Mutating a minibinder against a HigA family antidote protein

The target is an addiction module antidote protein of the HigA family, from Acidobacteriota.

Target sequence: MVMQEGNIQRRVRPTHPGAVLRHMLEELTTDERDQFATLTPKELAKRLGVPARAINELIHERRAMTADMAIRLSRVFKTTPDIWMNLQKAVDLWDAAQANKNQYAKLRPIAA

Starting binder: MKLTEEERELLKKIAKFGELFAVIRNSKKMREILKKAFKKIGIEPEEDIHLAIPDGDWLVVELTEEGMEKVLKAVQ

This is the structural model for those sequences.
Amino acid sequence: MVMQEGNIQRRVRPTHPGAVLRHMLEELTTDERDQFATLTPKELAKRLGVPARAINELIHERRAMTADMAIRLSRVFKTTPDIWMNLQKAVDLWDAAQANKNQYAKLRPIAA
Amino acid sequence: MKLTEEERELLKKIAKFGELFAVIRNSKKMREILKKAFKKIGIEPEEDIHLAIPDGDWLVVELTEEGMEKVLKAVQ
Repeated sequence: MVMQEGNIQRRVRPTHPGAVLRHMLEELTTDERDQFATLTPKELAKRLGVPARAINELIHERRAMTADMAIRLSRVFKTTPDIWMNLQKAVDLWDAAQANKNQYAKLRPIAA
Repeated sequence: MKLTEEERELLKKIAKFGELFAVIRNSKKMREILKKAFKKIGIEPEEDIHLAIPDGDWLVVELTEEGMEKVLKAVQ
């Protein structure tokens, strides 16, 4: 089942994929039926085959989600890689729009 | 409208961090609880939800500020 992405103008920064990952870790830690009940960022990094710093920076939103990490996470958390990359795309577009609004406003479409 | 205990607990989880989004497990039961809870508190998808994506075992929901206000009010 695919739910529609909203068509509402955003007034705040879109959710960073690292925040989503952080919440998945928290959900797993509190789920008594889950065999990953104590999955720390360090343990996740070990399972992913990446440095712990990469996970810590990601969950604190200091590092962008990459395709490599999206694929690794998709295998461990049983997601598609697409959800991770789509979240990062929204953040990148928002951040660029906020940082360069005046520059982009000067650009004009190519005449038809 | 009166929330069931399960509906109230799910809404509390959604409100937990003061953020506009939540990640929950994507089971048929959880989706039904969410749908009923959102209907009972008056969530209007086109106005209150930025994102609601089921993806494998997970459901990622991001609300507008107005949508989250409805959730917060309901769990007070």

All structures and effects on binding described here are computed predictions, not measurements.

The first trial changes R to H at position 31 and E to D at position 62, and the binder is predicted to hold the target less firmly. Binder R31 only grazes target M1, so little is lost there. E62, on the binder's third strand, forms a salt bridge with target R10 and hydrogen bonds to target T15, including its backbone. Aspartate, one carbon shorter, keeps only a hydrogen bond to T15. Lost reach is the likelier cause, though the mutations are not separated. The starting design remains the current lead.

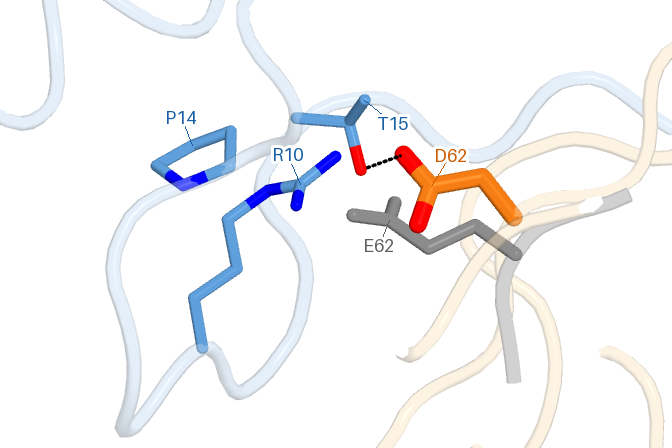
E to D at binder position 62 beside target R10, P14 and T15, with the old side chain gray, the new one orange and target residues blue. The close-ups each come from a single predicted structure, whose polar contacts are dashed; the text counts only contacts that most of the models share.

Next come E to Q at position 47 and A to I at position 52, which our calculations indicate favor complex formation. Binder loop residue 47 brushes target I8 before and after. On the second strand, A52 rests against target M3, whereas isoleucine only skims V2, M3 and Q4. These contacts do not explain the gain, although isoleucine generally suits a strand better than alanine does. Both mutations enter the current lead.

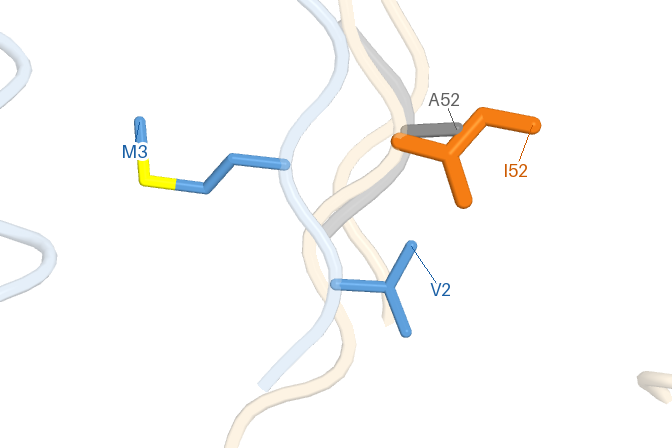
A to I at binder position 52, with target V2 and M3.

With F to D at position 17, the modelled binder performs about like the current lead. The ring of F17, in a binder loop, lies against target H23 and E26. Aspartate gives up that packing and sets a negative charge near E26. One might expect a penalty, so this contact seems to contribute little. The lead keeps F17.

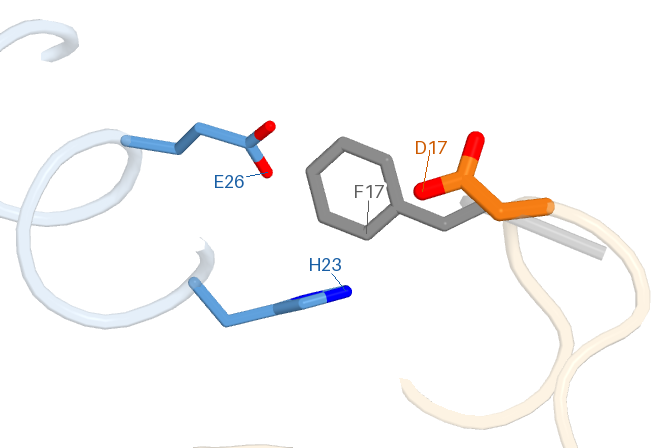
F to D at binder position 17, with target H23 and E26.

Changing E to L at position 19 and L to V at position 20 leaves the binder gripping far less tightly, by prediction. In the same loop, binder E19 makes a salt bridge with target R22 and a hydrogen bond to H23. Leucine can make neither and finds no lasting contact. Binder residue 20 trades a glancing touch on target V12 for packing against T15, which apparently cannot compensate. The pair is dropped.

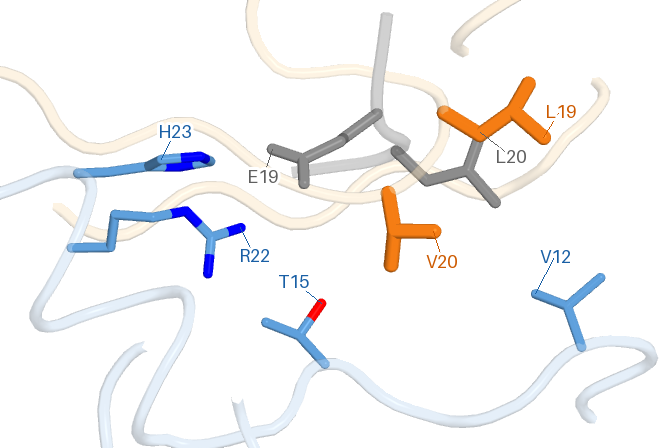
E to L at binder position 19 and L to V at 20, with target V12, T15, R22 and H23.

The binder with H to D at position 50 is predicted to underperform the current lead. H50, on the second strand, lies against target I8 and R10. Aspartate stays against R10 and adds a salt bridge to it, but leaves I8, as does binder T64. Although binder L20 and E65 pick up target V12, the result suggests that covering this patch with a ring is worth more than another charge pair. H50 stays.

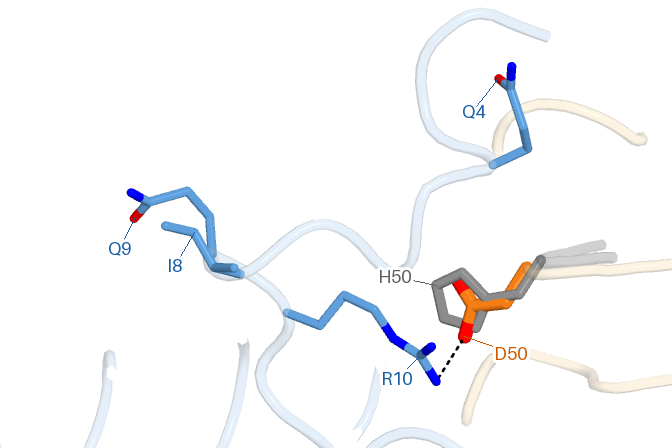
H to D at binder position 50, with target Q4, I8, Q9 and R10.

With L to W at position 51 and I to R at position 53, the computed hold on the target is weaker. Both sit on the second strand. Tryptophan reaches target E5 and L87, where leucine only brushes Q4 and R10. Arginine forms a salt bridge with E5 but abandons isoleucine's packing on target M1, M3 and I83. Despite further new polar contacts elsewhere, the lost hydrophobic fit may dominate. Neither mutation is kept.

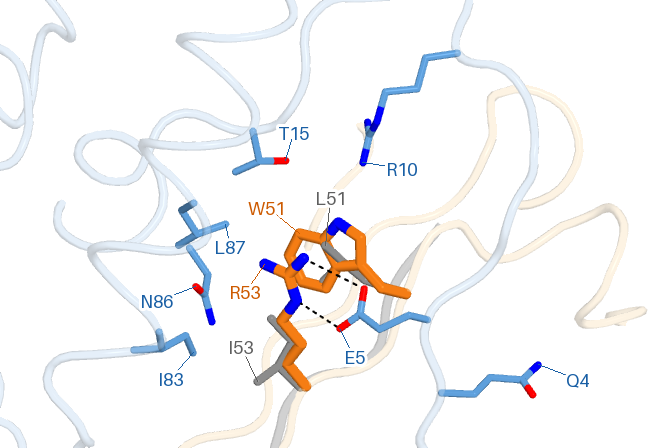
L to W at binder position 51 and I to R at 53, with target Q4, E5, R10, T15, I83, N86 and L87.

Our calculations indicate that E to Q at position 19, together with E to L at position 65, disfavors complex formation. Glutamine has nearly glutamate's shape but no charge, and the links to target R22 and H23 give way to faint contacts with A19, R22 and E61. On the binder's third helix, leucine at 65 forfeits a salt bridge to target R11. Either lost charge pair could be responsible, and the lead is unchanged.

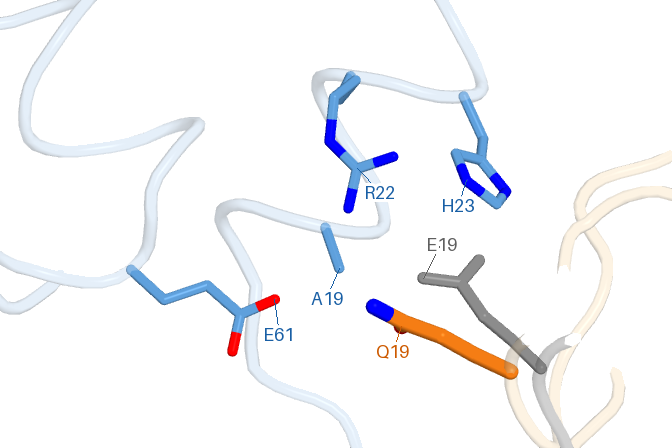
E to Q at binder position 19, with target A19, R22, H23 and E61.

The next trial combines K to A at position 16 with E to D at position 62, and the binder falls far below the current lead in the predictions. The complex cannot be modelled reliably, so there are no new contacts to read. Binder K16, on the first helix, has no stable target contact in the lead, while E62 ties down target R10 and T15. Shortening E62 is again suspect, but the drop exceeds the first trial's, so K16 may matter indirectly. Both are set aside.

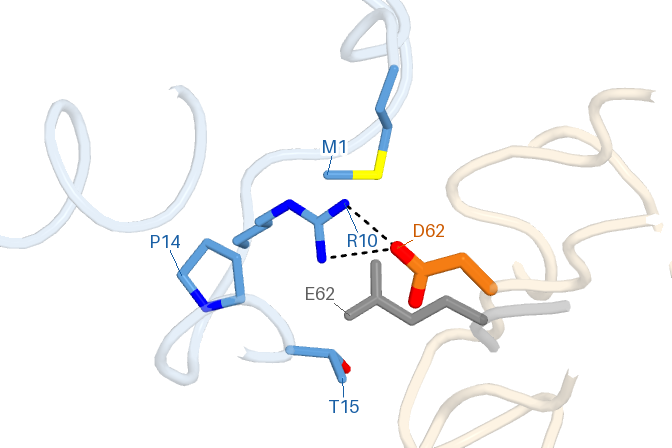
E to D at binder position 62, with target M1, R10, P14 and T15.

I to P at position 49 probably leaves the binder less tightly bound in the model. I49, in the loop before the second strand, only grazes target I8, yet with proline the whole binder shifts. H50 loses target I8 and R10, and E19 its hydrogen bond to target H23, while binder D57 gains a backbone hydrogen bond with target K78. Proline's restricted backbone may misalign the neighboring strand. I49 is retained.

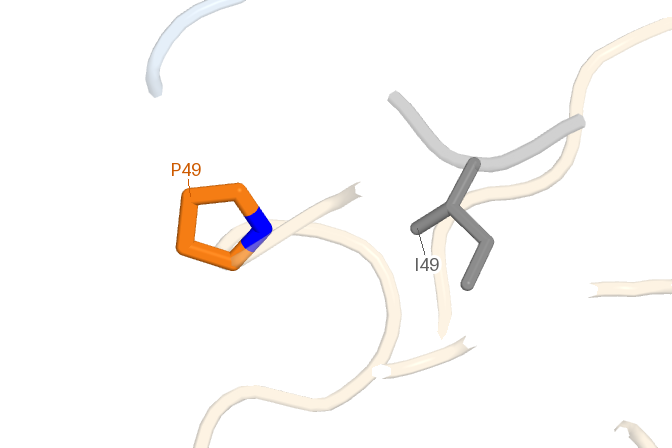
I to P at binder position 49, with the old binder laid onto the new pose.

The binder with H to Y at position 50 is predicted to outbind the current lead. Tyrosine preserves histidine's packing on target I8 and R10, extends it to V12, and hydrogen bonds to the backbone of target R11. Binder L20 also settles against V12. A larger ring with a polar tip seems to suit this loop of the target, consistent with the loss seen for small, charged aspartate. Y50 joins the current lead.

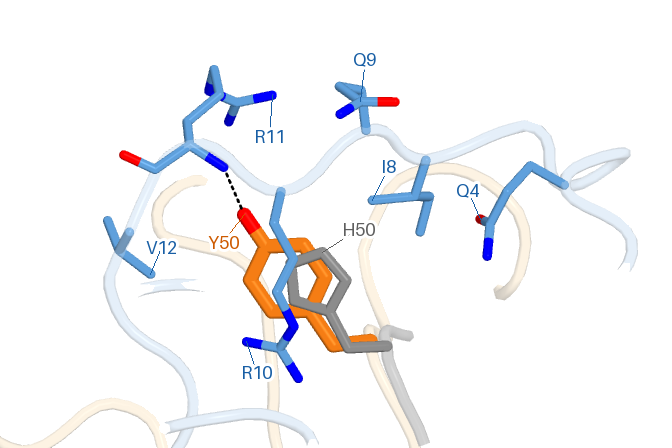
H to Y at binder position 50, with target Q4, I8, Q9, R10, R11 and V12.

With I to E at position 53 and D to Y at position 55, the binder is expected to hold the target far less firmly. Glutamate loses isoleucine's contact with target I83. D55, further along the strand, fits against target T79, T80 and I83, hydrogen bonding to T80 and its backbone. Tyrosine turns instead to M24, I83 and L87, and binder W58 loses its hydrogen bond to the backbone of target F77. The new contacts seem a poor exchange for a precise polar fit, and both mutations are rejected.

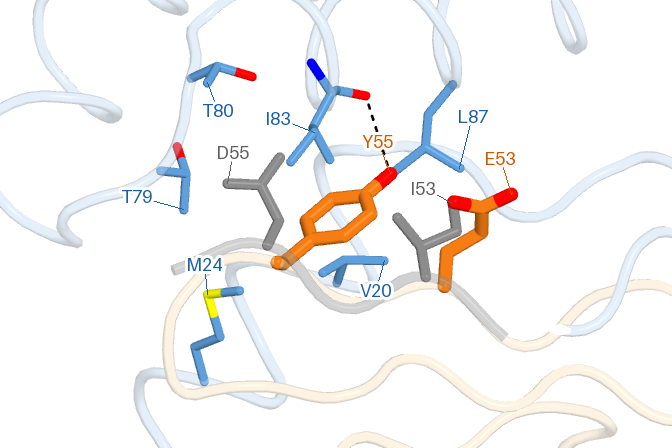
I to E at binder position 53 and D to Y at 55, with target V20, M24, T79, T80, I83 and L87.

F to L at position 17 and E to Q at position 62 strongly disfavor the complex in our calculations. Leucine keeps target H23 but not E26. Glutamine still hydrogen bonds to target R10 and T15, but without the salt bridge or the bond to T15's backbone. Since position 17 tolerates even aspartate, the lost charge at 62 is the likelier culprit. The lead stands.

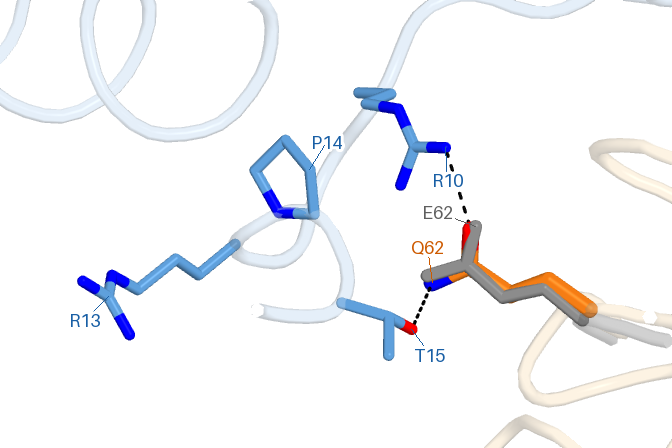
E to Q at binder position 62, with target R10, R13, P14 and T15.

Given E to T at position 46 and D to Y at position 48, the binder is predicted to perform much like the current lead. Both loop positions just skim target I8 before and after, with threonine also brushing N7. Removing two acids and adding a ring apparently matters little at this edge of the interface. Neither is carried forward.

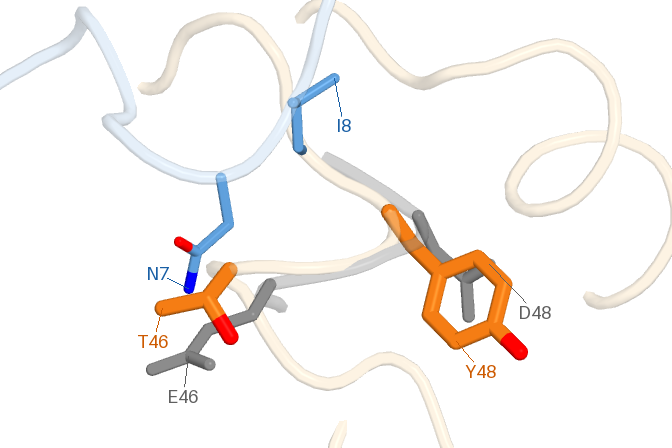
E to T at binder position 46 and D to Y at 48, with target N7 and I8.

E to R at position 19 with V to I at position 23 leaves the predicted binding far weaker. Reversing the charge removes the links to target R22 and H23, and the arginine only grazes target R13 and E61. On the first strand, isoleucine at 23 keeps target H23 and M24 but loses V20, and binder F21 slips off target A19. This fits a need for an acid at 19, though isoleucine may share the blame. The pair is discarded.

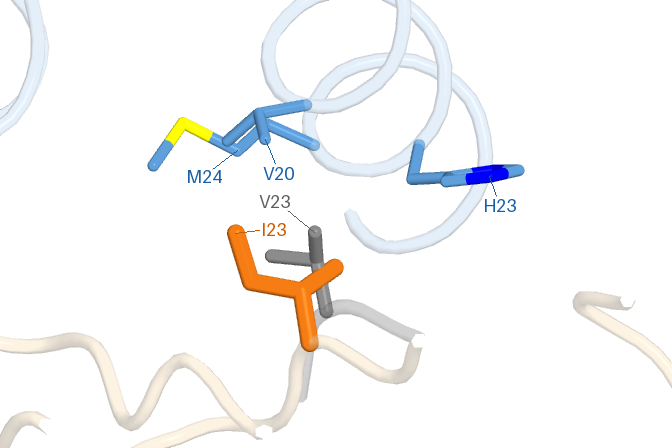
V to I at binder position 23, with target V20, H23 and M24.

The binder with R to W at position 25 and V to W at position 60 is computed to fall far short of the current lead. On the first strand, residue 25 loses a salt bridge to target D31. On the third, V60 touches only target V20, whereas tryptophan also reaches T79, I83, W84 and L87. Meanwhile binder E19, L20 and F21 lose contacts with target H23, V12 and A19, respectively, so the bulk may be wedging the surfaces apart. Neither tryptophan is kept.

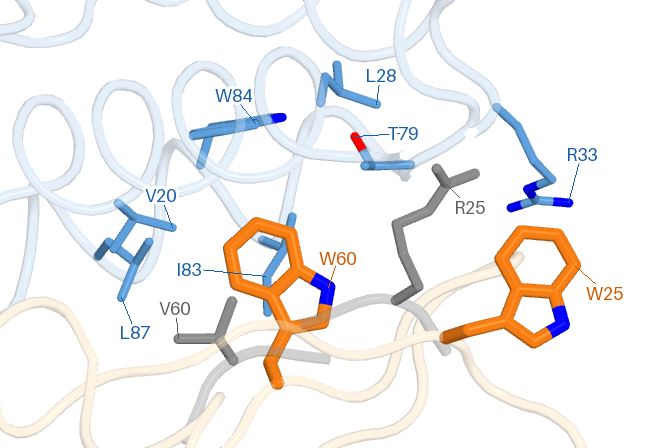
R to W at binder position 25 and V to W at 60, with target V20, L28, R33, T79, I83, W84 and L87.

With F to V at position 21 and V to I at position 61, the modelled binder holds the target more firmly. F21, on the first strand, covers target T15, A19, V20 and H23; valine keeps only T15 and H23. Residue 61, on the third strand, has no persistent target contact either way. The contacts do not account for the gain, which might reflect relieved crowding or better packing within the binder. Both mutations pass into the current lead.

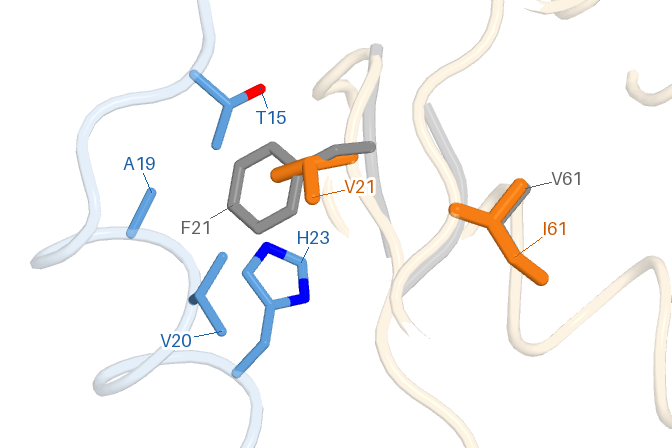
F to V at binder position 21 and V to I at 61, with target T15, A19, V20 and H23.

Our calculations indicate that E to Q at position 62 and E to D at position 66 strongly disfavor complex formation. Glutamine again forfeits the salt bridge to target R10 and the bond to T15's backbone. On the third helix, the shorter aspartate no longer reaches target R11, and binder E19 also loses its hydrogen bond to target H23. Releasing two adjacent arginines plausibly explains the drop. Both glutamates stay.

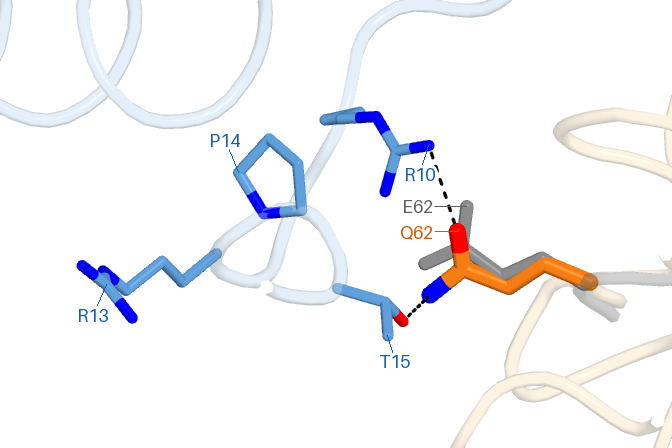
E to Q at binder position 62, with target R10, R13, P14 and T15.

With I to V at position 24 and Q to K at position 47, the binder roughly matches the current lead in the predictions. Residue 24, on the first strand, goes from no regular contact to a light touch on target E27, and lysine brushes target I8 just as glutamine does. Neither appears to bear much load, and the lead is unchanged.

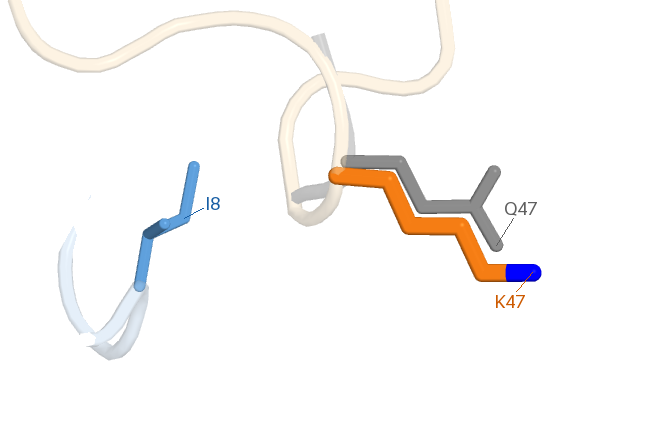
Q to K at binder position 47, with target I8.

The best design overall carries F to V at 21, E to Q at 47, H to Y at 50, A to I at 52 and V to I at 61, and is predicted to bind far better than the start, with a confidently modelled interface.

Final binder: MKLTEEERELLKKIAKFGELVAVIRNSKKMREILKKAFKKIGIEPEQDIYLIIPDGDWLVIELTEEGMEKVLKAVQ

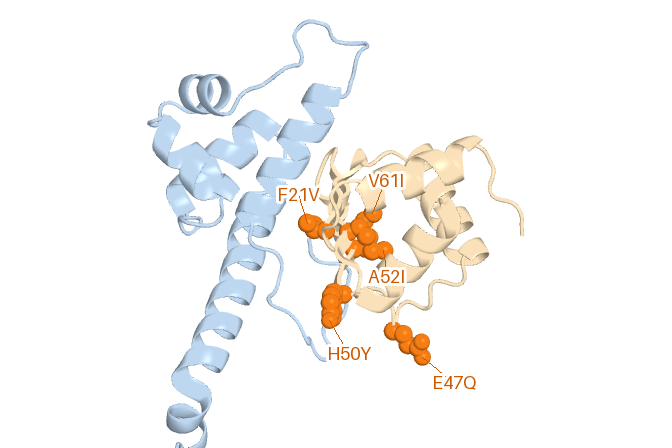
The final complex, with the target pale blue, the binder pale orange and side chains that differ from the start as orange spheres.

For this target, the predictions favor glutamates facing its arginines: binder E62 at target R10 and T15, E19 at R22 and H23, and E66 at R11. Every trial altering one of these loses ground, though always alongside a second mutation. The clearest single gain is tyrosine at 50, covering target I8, R10 and V12 and bonding to the backbone of R11.

The models also favor modest hydrophobic side chains on the strands, with binder V21, V23 and V60 along target T15, V20 and H23, and I53 against target I83, beside a small acid at 55 to hydrogen bond with target T80. Binder W58, against target M24, E27, L28 and F77, and K13, paired with target E27, contribute contacts but are untested. Positions 17, 24 and 46 to 48 look tolerant. The predictions argue against shortening, neutralizing or reversing the key acids, and against proline at 49, aspartate at 50, a charge at 53, or bulky rings at 55 and 60, even where these add contacts.